# Mutational analysis of a nanobody against a SecDF head subdomain protein

The target is a SecDF P1 head subdomain-containing protein from Stenotrophomonas.

Target sequence: MRGYLLVVMMLTCAALAGCAETRQAVGLSAEPAGAPPLAQARILMREVDETGNPHSTPLKNRDGTPLLLKEPPLVTTADVALVALVMDATGKPMLQVQMTDAAAPRLLAATQARIGRRVAFSVGDRVLTVATIRGPFGASMQVAGLEDAGDAQRMYTEITGKAL

Starting nanobody sequence: QWQLVESGGGLVQAGGSLRLSCTASGRSLSTYNVGWYRQTAGNEREWVAYIFVSGRAYYADSVKGRFTISRDNAKNTVYLQMNSLKPEDTAVYYCAAKPPGPPYHGDYEGYLSWGQGTPVTVSS

Predicted starting complex, target first:
Amino acid sequence: MRGYLLVVMMLTCAALAGCAETRQAVGLSAEPAGAPPLAQARILMREVDETGNPHSTPLKNRDGTPLLLKEPPLVTTADVALVALVMDATGKPMLQVQMTDAAAPRLLAATQARIGRRVAFSVGDRVLTVATIRGPFGASMQVAGLEDAGDAQRMYTEITGKAL
Amino acid sequence: QWQLVESGGGLVQAGGSLRLSCTASGRSLSTYNVGWYRQTAGNEREWVAYIFVSGRAYYADSVKGRFTISRDNAKNTVYLQMNSLKPEDTAVYYCAAKPPGPPYHGDYEGYLSWGQGTPVTVSS
Repeated sequence: MRGYLLVVMMLTCAALAGCAETRQAVGLSAEPAGAPPLAQARILMREVDETGNPHSTPLKNRDGTPLLLKEPPLVTTADVALVALVMDATGKPMLQVQMTDAAAPRLLAATQARIGRRVAFSVGDRVLTVATIRGPFGASMQVAGLEDAGDAQRMYTEITGKAL
Repeated sequence: QWQLVESGGGLVQAGGSLRLSCTASGRSLSTYNVGWYRQTAGNEREWVAYIFVSGRAYYADSVKGRFTISRDNAKNTVYLQMNSLKPEDTAVYYCAAKPPGPPYHGDYEGYLSWGQGTPVTVSS
């Protein structure tokens, strides 16, 4: 779980939603206690630059090594409608990130064009996860990289300004 | 399977310089990102420096301004030039290579090939 999680979520994946019933069965129905992000939250999702192009932005990966990120971002804070904390099947916290209606089709096209490429999700200078795009997504994603419940609460408060 | 060979380690006085080499046999390093790492007894490996295929180089804070990583594709070698050495730089130094690109379609994400290590001792 910790290294990364391939997150593939589609609004129209009725078989996944039905079979997993994840949103329905676990009370993750579309209304976990989510809130819009603060404008200053600096949420970004960017394609990883694997070769070191000169215009790529460096961040530190979780292990301290350089992670180079292509500009412009695929997702910024303005593209995010709601952020919520959810739990994976093992009880580890994740961010559920829902896109605005305007951003969702653009992100779907962008991720479809980038199947097989890596993306990084970050808040401020902190890289939460790096994952390979295994299928297109646009409406929402689940983002791993939170250490424990306390870390999850601090990250949620940083993003939304709200306490859990 | 290919292997990396580190060389150039040894004993050096504090303030001195040493150049480590990381050479691959049978495969070209020109398409790999390469990192240098170091390890002291009883501790986890610590990242030191990294060079991308493009030649962009990055350093851990503890070595910035003293160490330089470089690539010589004609010699199939990545170097770590270590200047102004300190006793705390004493460690076994390893290089590791990671192919760029996603793991789909023949590339490996998260895979690192490691060398055998070359010991460096910095005496005061």

All structures and outcomes here are computational predictions, and none has been tested experimentally.

## Binder positions 53 and 56 and the CDR3 loop

The first step applies Val53Ser and Lys98Trp (numbered sequentially along the chain) to the starting nanobody, which is the template until a variant surpasses it. Val53, in CDR2, grazes target Thr51, while Lys98, in CDR3, lies near the like charge of target Arg118. Predicted affinity decreases sharply, and the variant cannot be placed reliably on the target. Any relief of charge repulsion seems outweighed, perhaps by the bulk of tryptophan or the loss of valine's nonpolar surface.

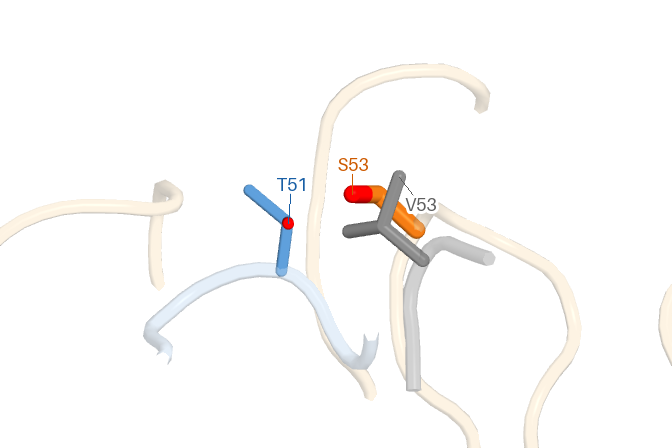
Val53Ser beside target Thr51, with the old side chain in gray, the new one in orange and the target in blue. In every panel, a dashed line is a polar contact in that particular model; some don't hold up in repeat predictions, and the text doesn't count them.

The next step pairs Lys98Tyr with Tyr104Lys, replacing the lysine near target Arg118 and a CDR3 tyrosine that brushes target Arg134. The variant is expected to be a weaker binder. Its binding mode is uncertain, but a lysine near Arg134 may simply recreate the repulsion elsewhere.

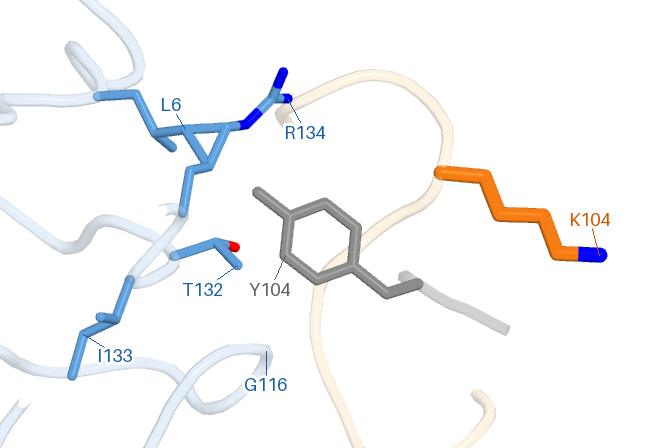
Tyr104Lys, laid onto the template's pose, near target Gly116, Thr132 and Arg134.

Val53Tyr and Arg56Leu both alter CDR2. Whereas Val53 only just reaches target Thr51, Arg56 rests against target Gly52, Pro54 and Leu68 and hydrogen bonds to the target backbone at Asn53 and Ser56. Predicted affinity decreases, and no dependable complex emerges. Leucine's side chain cannot donate hydrogen bonds, a plausible cause, although the tyrosine may contribute.

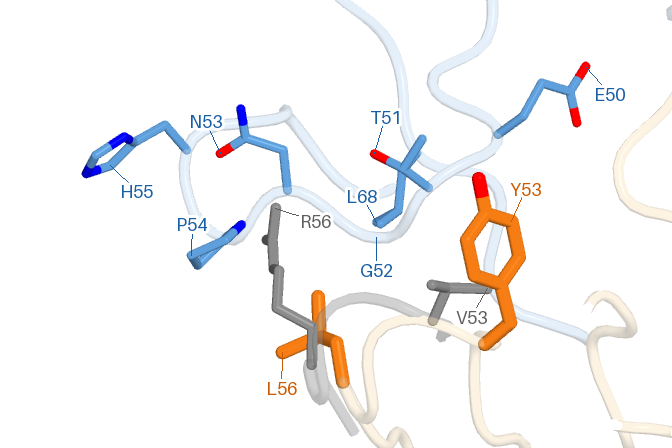
Arg56Leu and Val53Tyr beside target residues Glu50 to His55 and Leu68.

Val53Pro revisits the light contact with target Thr51, together with Glu109Arg at a CDR3 position that has no stable partner in this template. A weaker binder is expected, with an unsettled orientation. Proline could distort the CDR2 turn, and the charge reversal may be unwelcome on a target surface bearing Arg117, Arg118 and Arg134.

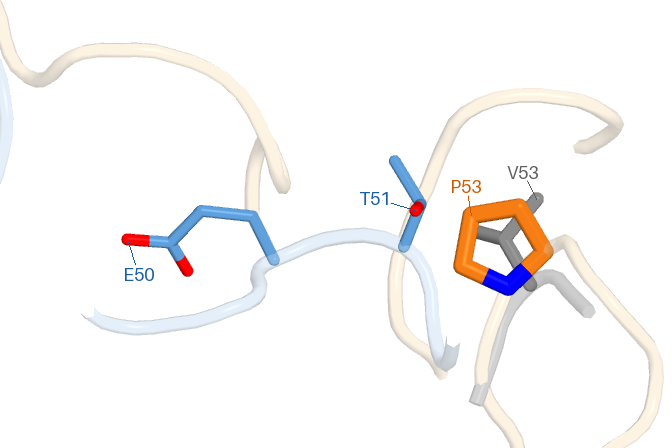
Val53Pro next to target Glu50 and Thr51.

Gly101Asn and Pro103His replace CDR3 residues that skim target Glu50 and Thr132, respectively. Predicted affinity is essentially unchanged, so the starting design remains the template. Neither new side chain engages the target consistently, which suggests that these polar groups are tolerated without adding anything.

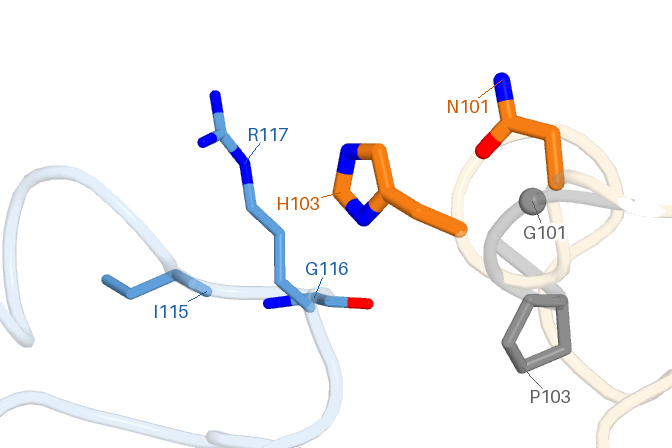
Pro103His and Gly101Asn near target Ile115, Gly116 and Arg117, with the template laid onto the variant's pose.

## CDR2 and its neighbors along the target loop and strands

Ser54Val is combined with Gly101Ser. Gly101 scarcely meets target Glu50, but Ser54 of CDR2 is closely fitted to the same loop: it sits against target Gly52, shares a main-chain hydrogen bond with Thr51, and bonds through its hydroxyl to the backbone of Thr51 and Gly52. The result is expected to be a much weaker binder, and its contacts cannot be assigned. Valine lacks the hydroxyl and branches close to the backbone, so it probably suits this site poorly.

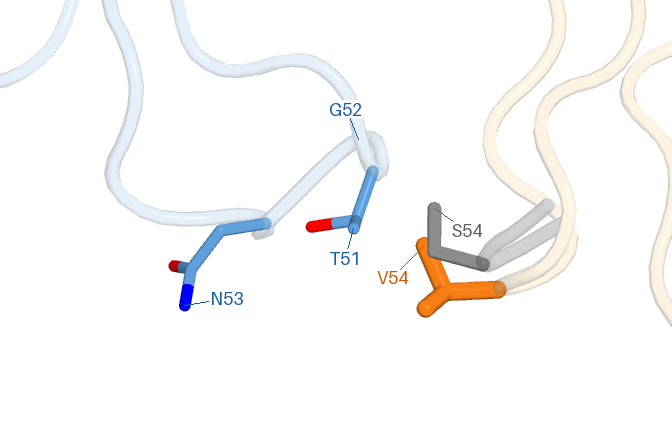
Ser54Val against target Thr51, Gly52 and Asn53.

Phe52His and Ser54Thr change the same hydrogen-bonding serine and a nearby ring that lies across target Thr51, Gly52, Pro66 and Leu68. There is a large decrease in predicted affinity, with no well-defined complex. Threonine keeps a hydroxyl, but its methyl group may crowd the loop, and histidine is a smaller, more polar cover for a nonpolar patch. Either could be responsible.

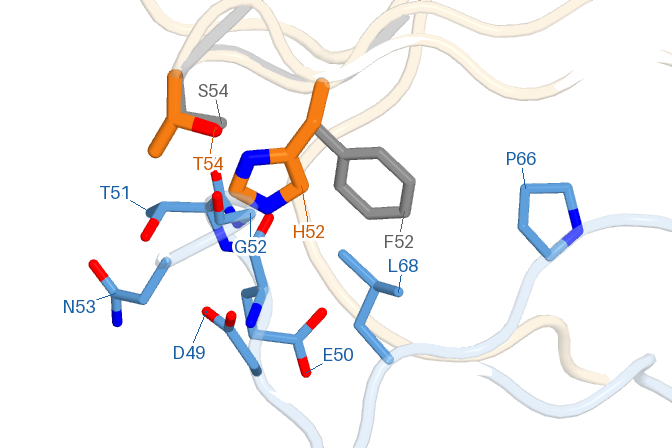
Phe52His and Ser54Thr, superposed on the template's pose, with target Thr51, Gly52, Pro66 and Leu68.

The following step introduces Tyr58Phe and Gly101Tyr. Tyr58 of CDR2 lies on the target strand residues Pro58, Pro66 and Leu68, and Gly101 has only its marginal contact with target Glu50. Predicted affinity increases greatly, and this variant becomes the template. Phe58 keeps the same nonpolar partners, so the hydroxyl appears dispensable, while Tyr101 now leans on target Glu50, Thr51 and Arg117. That added surface is a likely source of the gain, though neither mutation is tested alone.

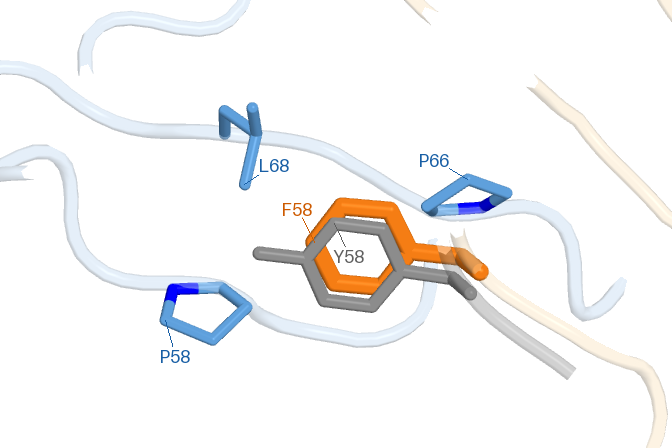
Tyr58Phe over target Pro58, Pro66 and Leu68.

Ser54Asp and Tyr101Gly then replace the serine bonded to target Thr51 and Gly52 and remove the ring lying on target Glu50, Thr51 and Arg117. Relative to the new template, a far weaker binder is expected, and no trustworthy placement is found. Besides the missing ring, aspartate normally cannot donate a side-chain hydrogen bond, and its charge may be repelled by the target's backbone carbonyls.

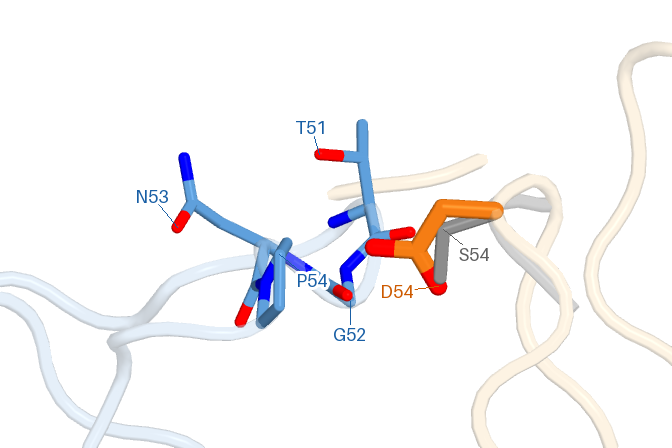
Ser54Asp, laid onto the template's pose, beside target residues Thr51 to Pro54.

Asn33His and Ser54Ile both concern hydrogen bonds to the target backbone, made by Asn33 of CDR1 at Glu50 and by Ser54 at Thr51 and Gly52. Predicted affinity decreases steeply, leaving the geometry unresolved. Such bonds demand precise spacing, which larger side chains would probably upset. Every Ser54 replacement has accompanied a large loss, which points to a need for serine, although another mutation is present each time.

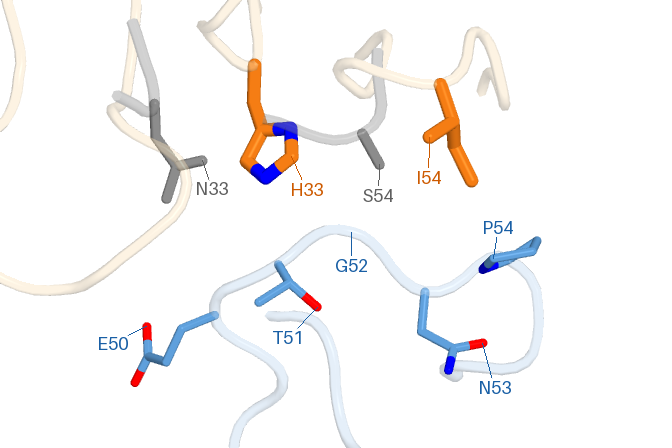
Ser54Ile and Asn33His along target residues Glu50 to Pro54.

Arg56Ala and Phe58Arg exchange the arginine that bonds to target Asn53 and Ser56 and the ring that covers target Pro58, Pro66 and Leu68. This design is expected to bind much more weakly, and the template stands. No clear arrangement is obtained, but alanine is presumably too short to reach the loop, and the new arginine would bring a charge onto a nonpolar patch.

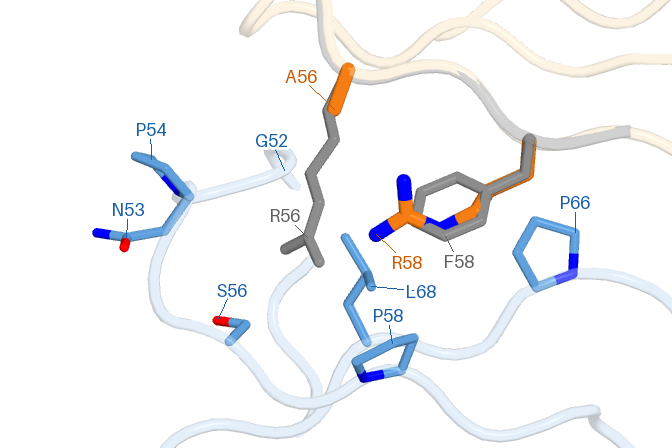
Phe58Arg and Arg56Ala, overlaid on the template's pose, with target Asn53, Ser56, Pro58, Pro66 and Leu68.

## CDR3 and the adjoining face of CDR2

Pro99Asn and Gly110Ile alter CDR3 residues that make no lasting contact with the target. Predicted affinity increases, and both mutations pass into the template. The new residues do not engage the target either, so direct contacts do not explain the gain. A change in the loop's preferred shape is possible, since proline and glycine both strongly influence backbone geometry.

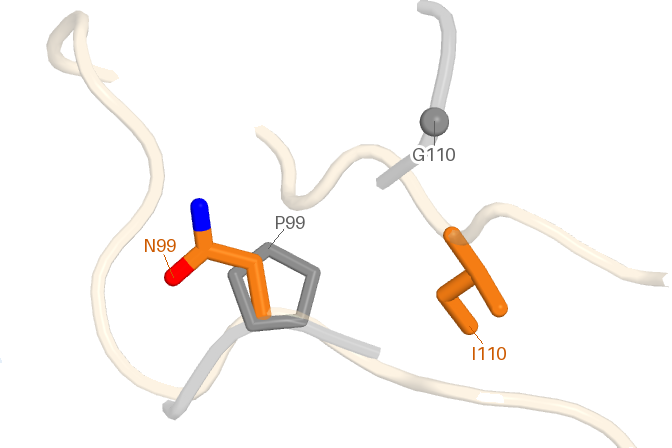
Pro99Asn and Gly110Ile, with no target residue close enough to be drawn.

Val53Tyr is next paired with Tyr101Ser. In this template, Val53 lightly touches target Thr51, and Tyr101 rests on target Glu50 and Thr51. The pair causes a large decrease in predicted affinity and is not retained. Tyr53 settles against target Thr51, but Ser101 has no persistent partner. The ring at 101 therefore seems to matter, and an aromatic residue at 53 apparently cannot stand in for it.

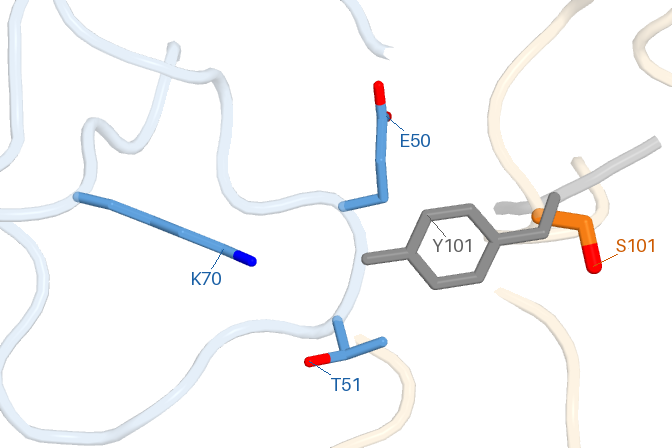
Tyr101Ser near target Glu50, Thr51 and Lys70.

Pro100Ala and Leu112Asp replace a CDR3 proline that presses on target Glu50 and Thr51 and a leucine with no regular target contact. The variant is expected to be a stronger binder and becomes the template. Ala100 only grazes the proline's former partners, and Asp112 finds none. Elsewhere, binder Val53 closes onto target Thr51 and binder Tyr104 onto target Gly116 and Thr132, while binder Phe52 loses contact with target Pro66. Removing the proline may let the loops reseat, and the aspartate may suit the target's arginines at a distance, but these effects cannot be separated.

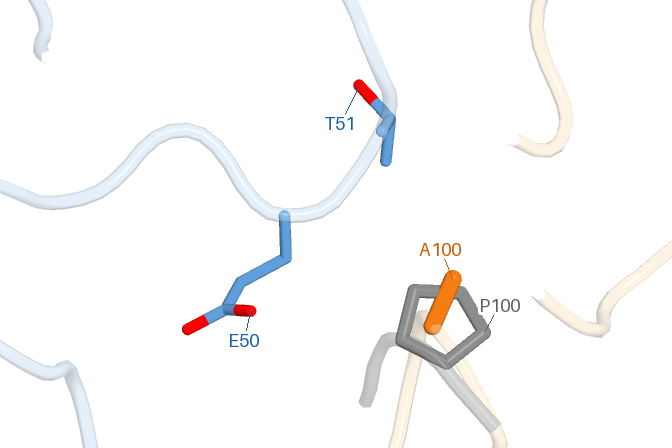
Pro100Ala beside target Glu50 and Thr51.

Arg56Glu and Lys98Thr each replace a positive residue. Arg56 here contacts target Gly52 and Leu68 and bonds to the backbone of target Asn53 and Ser56, while Lys98 remains near target Arg118. Predicted affinity decreases markedly, so neither mutation is kept. The complex is too uncertain to interpret, but glutamate probably cannot replace arginine as a partner for backbone carbonyls. The contribution of Thr98 is unknown.

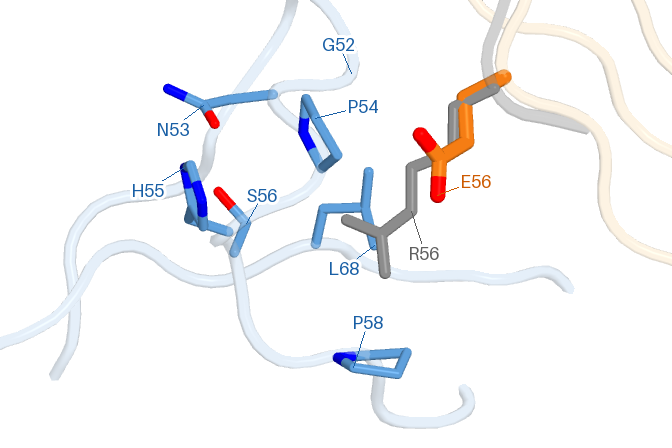
Arg56Glu with target residues Gly52 to Ser56, Pro58 and Leu68.

## The interface as a whole

The best design carries Tyr58Phe, Pro99Asn, Pro100Ala, Gly101Tyr, Gly110Ile and Leu112Asp. Its complex is modelled with confidence, and it is expected to be a much stronger binder than the starting nanobody.

Final sequence: QWQLVESGGGLVQAGGSLRLSCTASGRSLSTYNVGWYRQTAGNEREWVAYIFVSGRAFYADSVKGRFTISRDNAKNTVYLQMNSLKPEDTAVYYCAAKNAYPPYHGDYEIYDSWGQGTPVTVSS

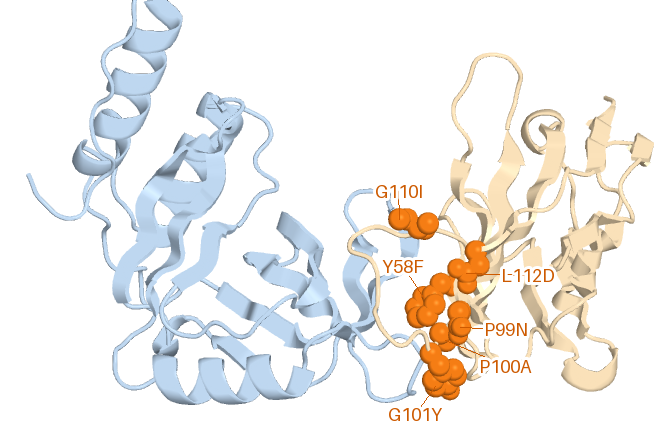
The final complex, with the target in pale blue, the binder in pale orange and the side chains that differ from the start as orange spheres.

The predictions favor a binder that hydrogen bonds to the backbone of the target loop from Glu50 to Ser56, using an amide at Asn33, a small hydroxyl at Ser54 and a long donor at Arg56. They also favor aromatic cover: binder Trp47, Tyr50 and Phe58 lie on the strand surface around target Pro66, Phe52 spans the loop and target Leu68, and Tyr101 rests on target Thr51.

On the target's arginine-rich side, the final model places binder Tyr104 and His105 against target Gly116 and Thr132, with salt bridges from binder Asp107 to target Arg134 and from binder Glu109 to target Arg118. Acidic residues thus appear to suit this part of CDR3, and the prolines at binder positions 99 and 100 seem unnecessary.

Because the mutations come in pairs, these preferences remain inferences. The predictions disfavor replacing binder Ser54 or Arg56, putting charge at 58, shrinking Tyr101 or adding positive residues at 104 or 109. They also give no support to removing binder Lys98, despite its closeness to target Arg118.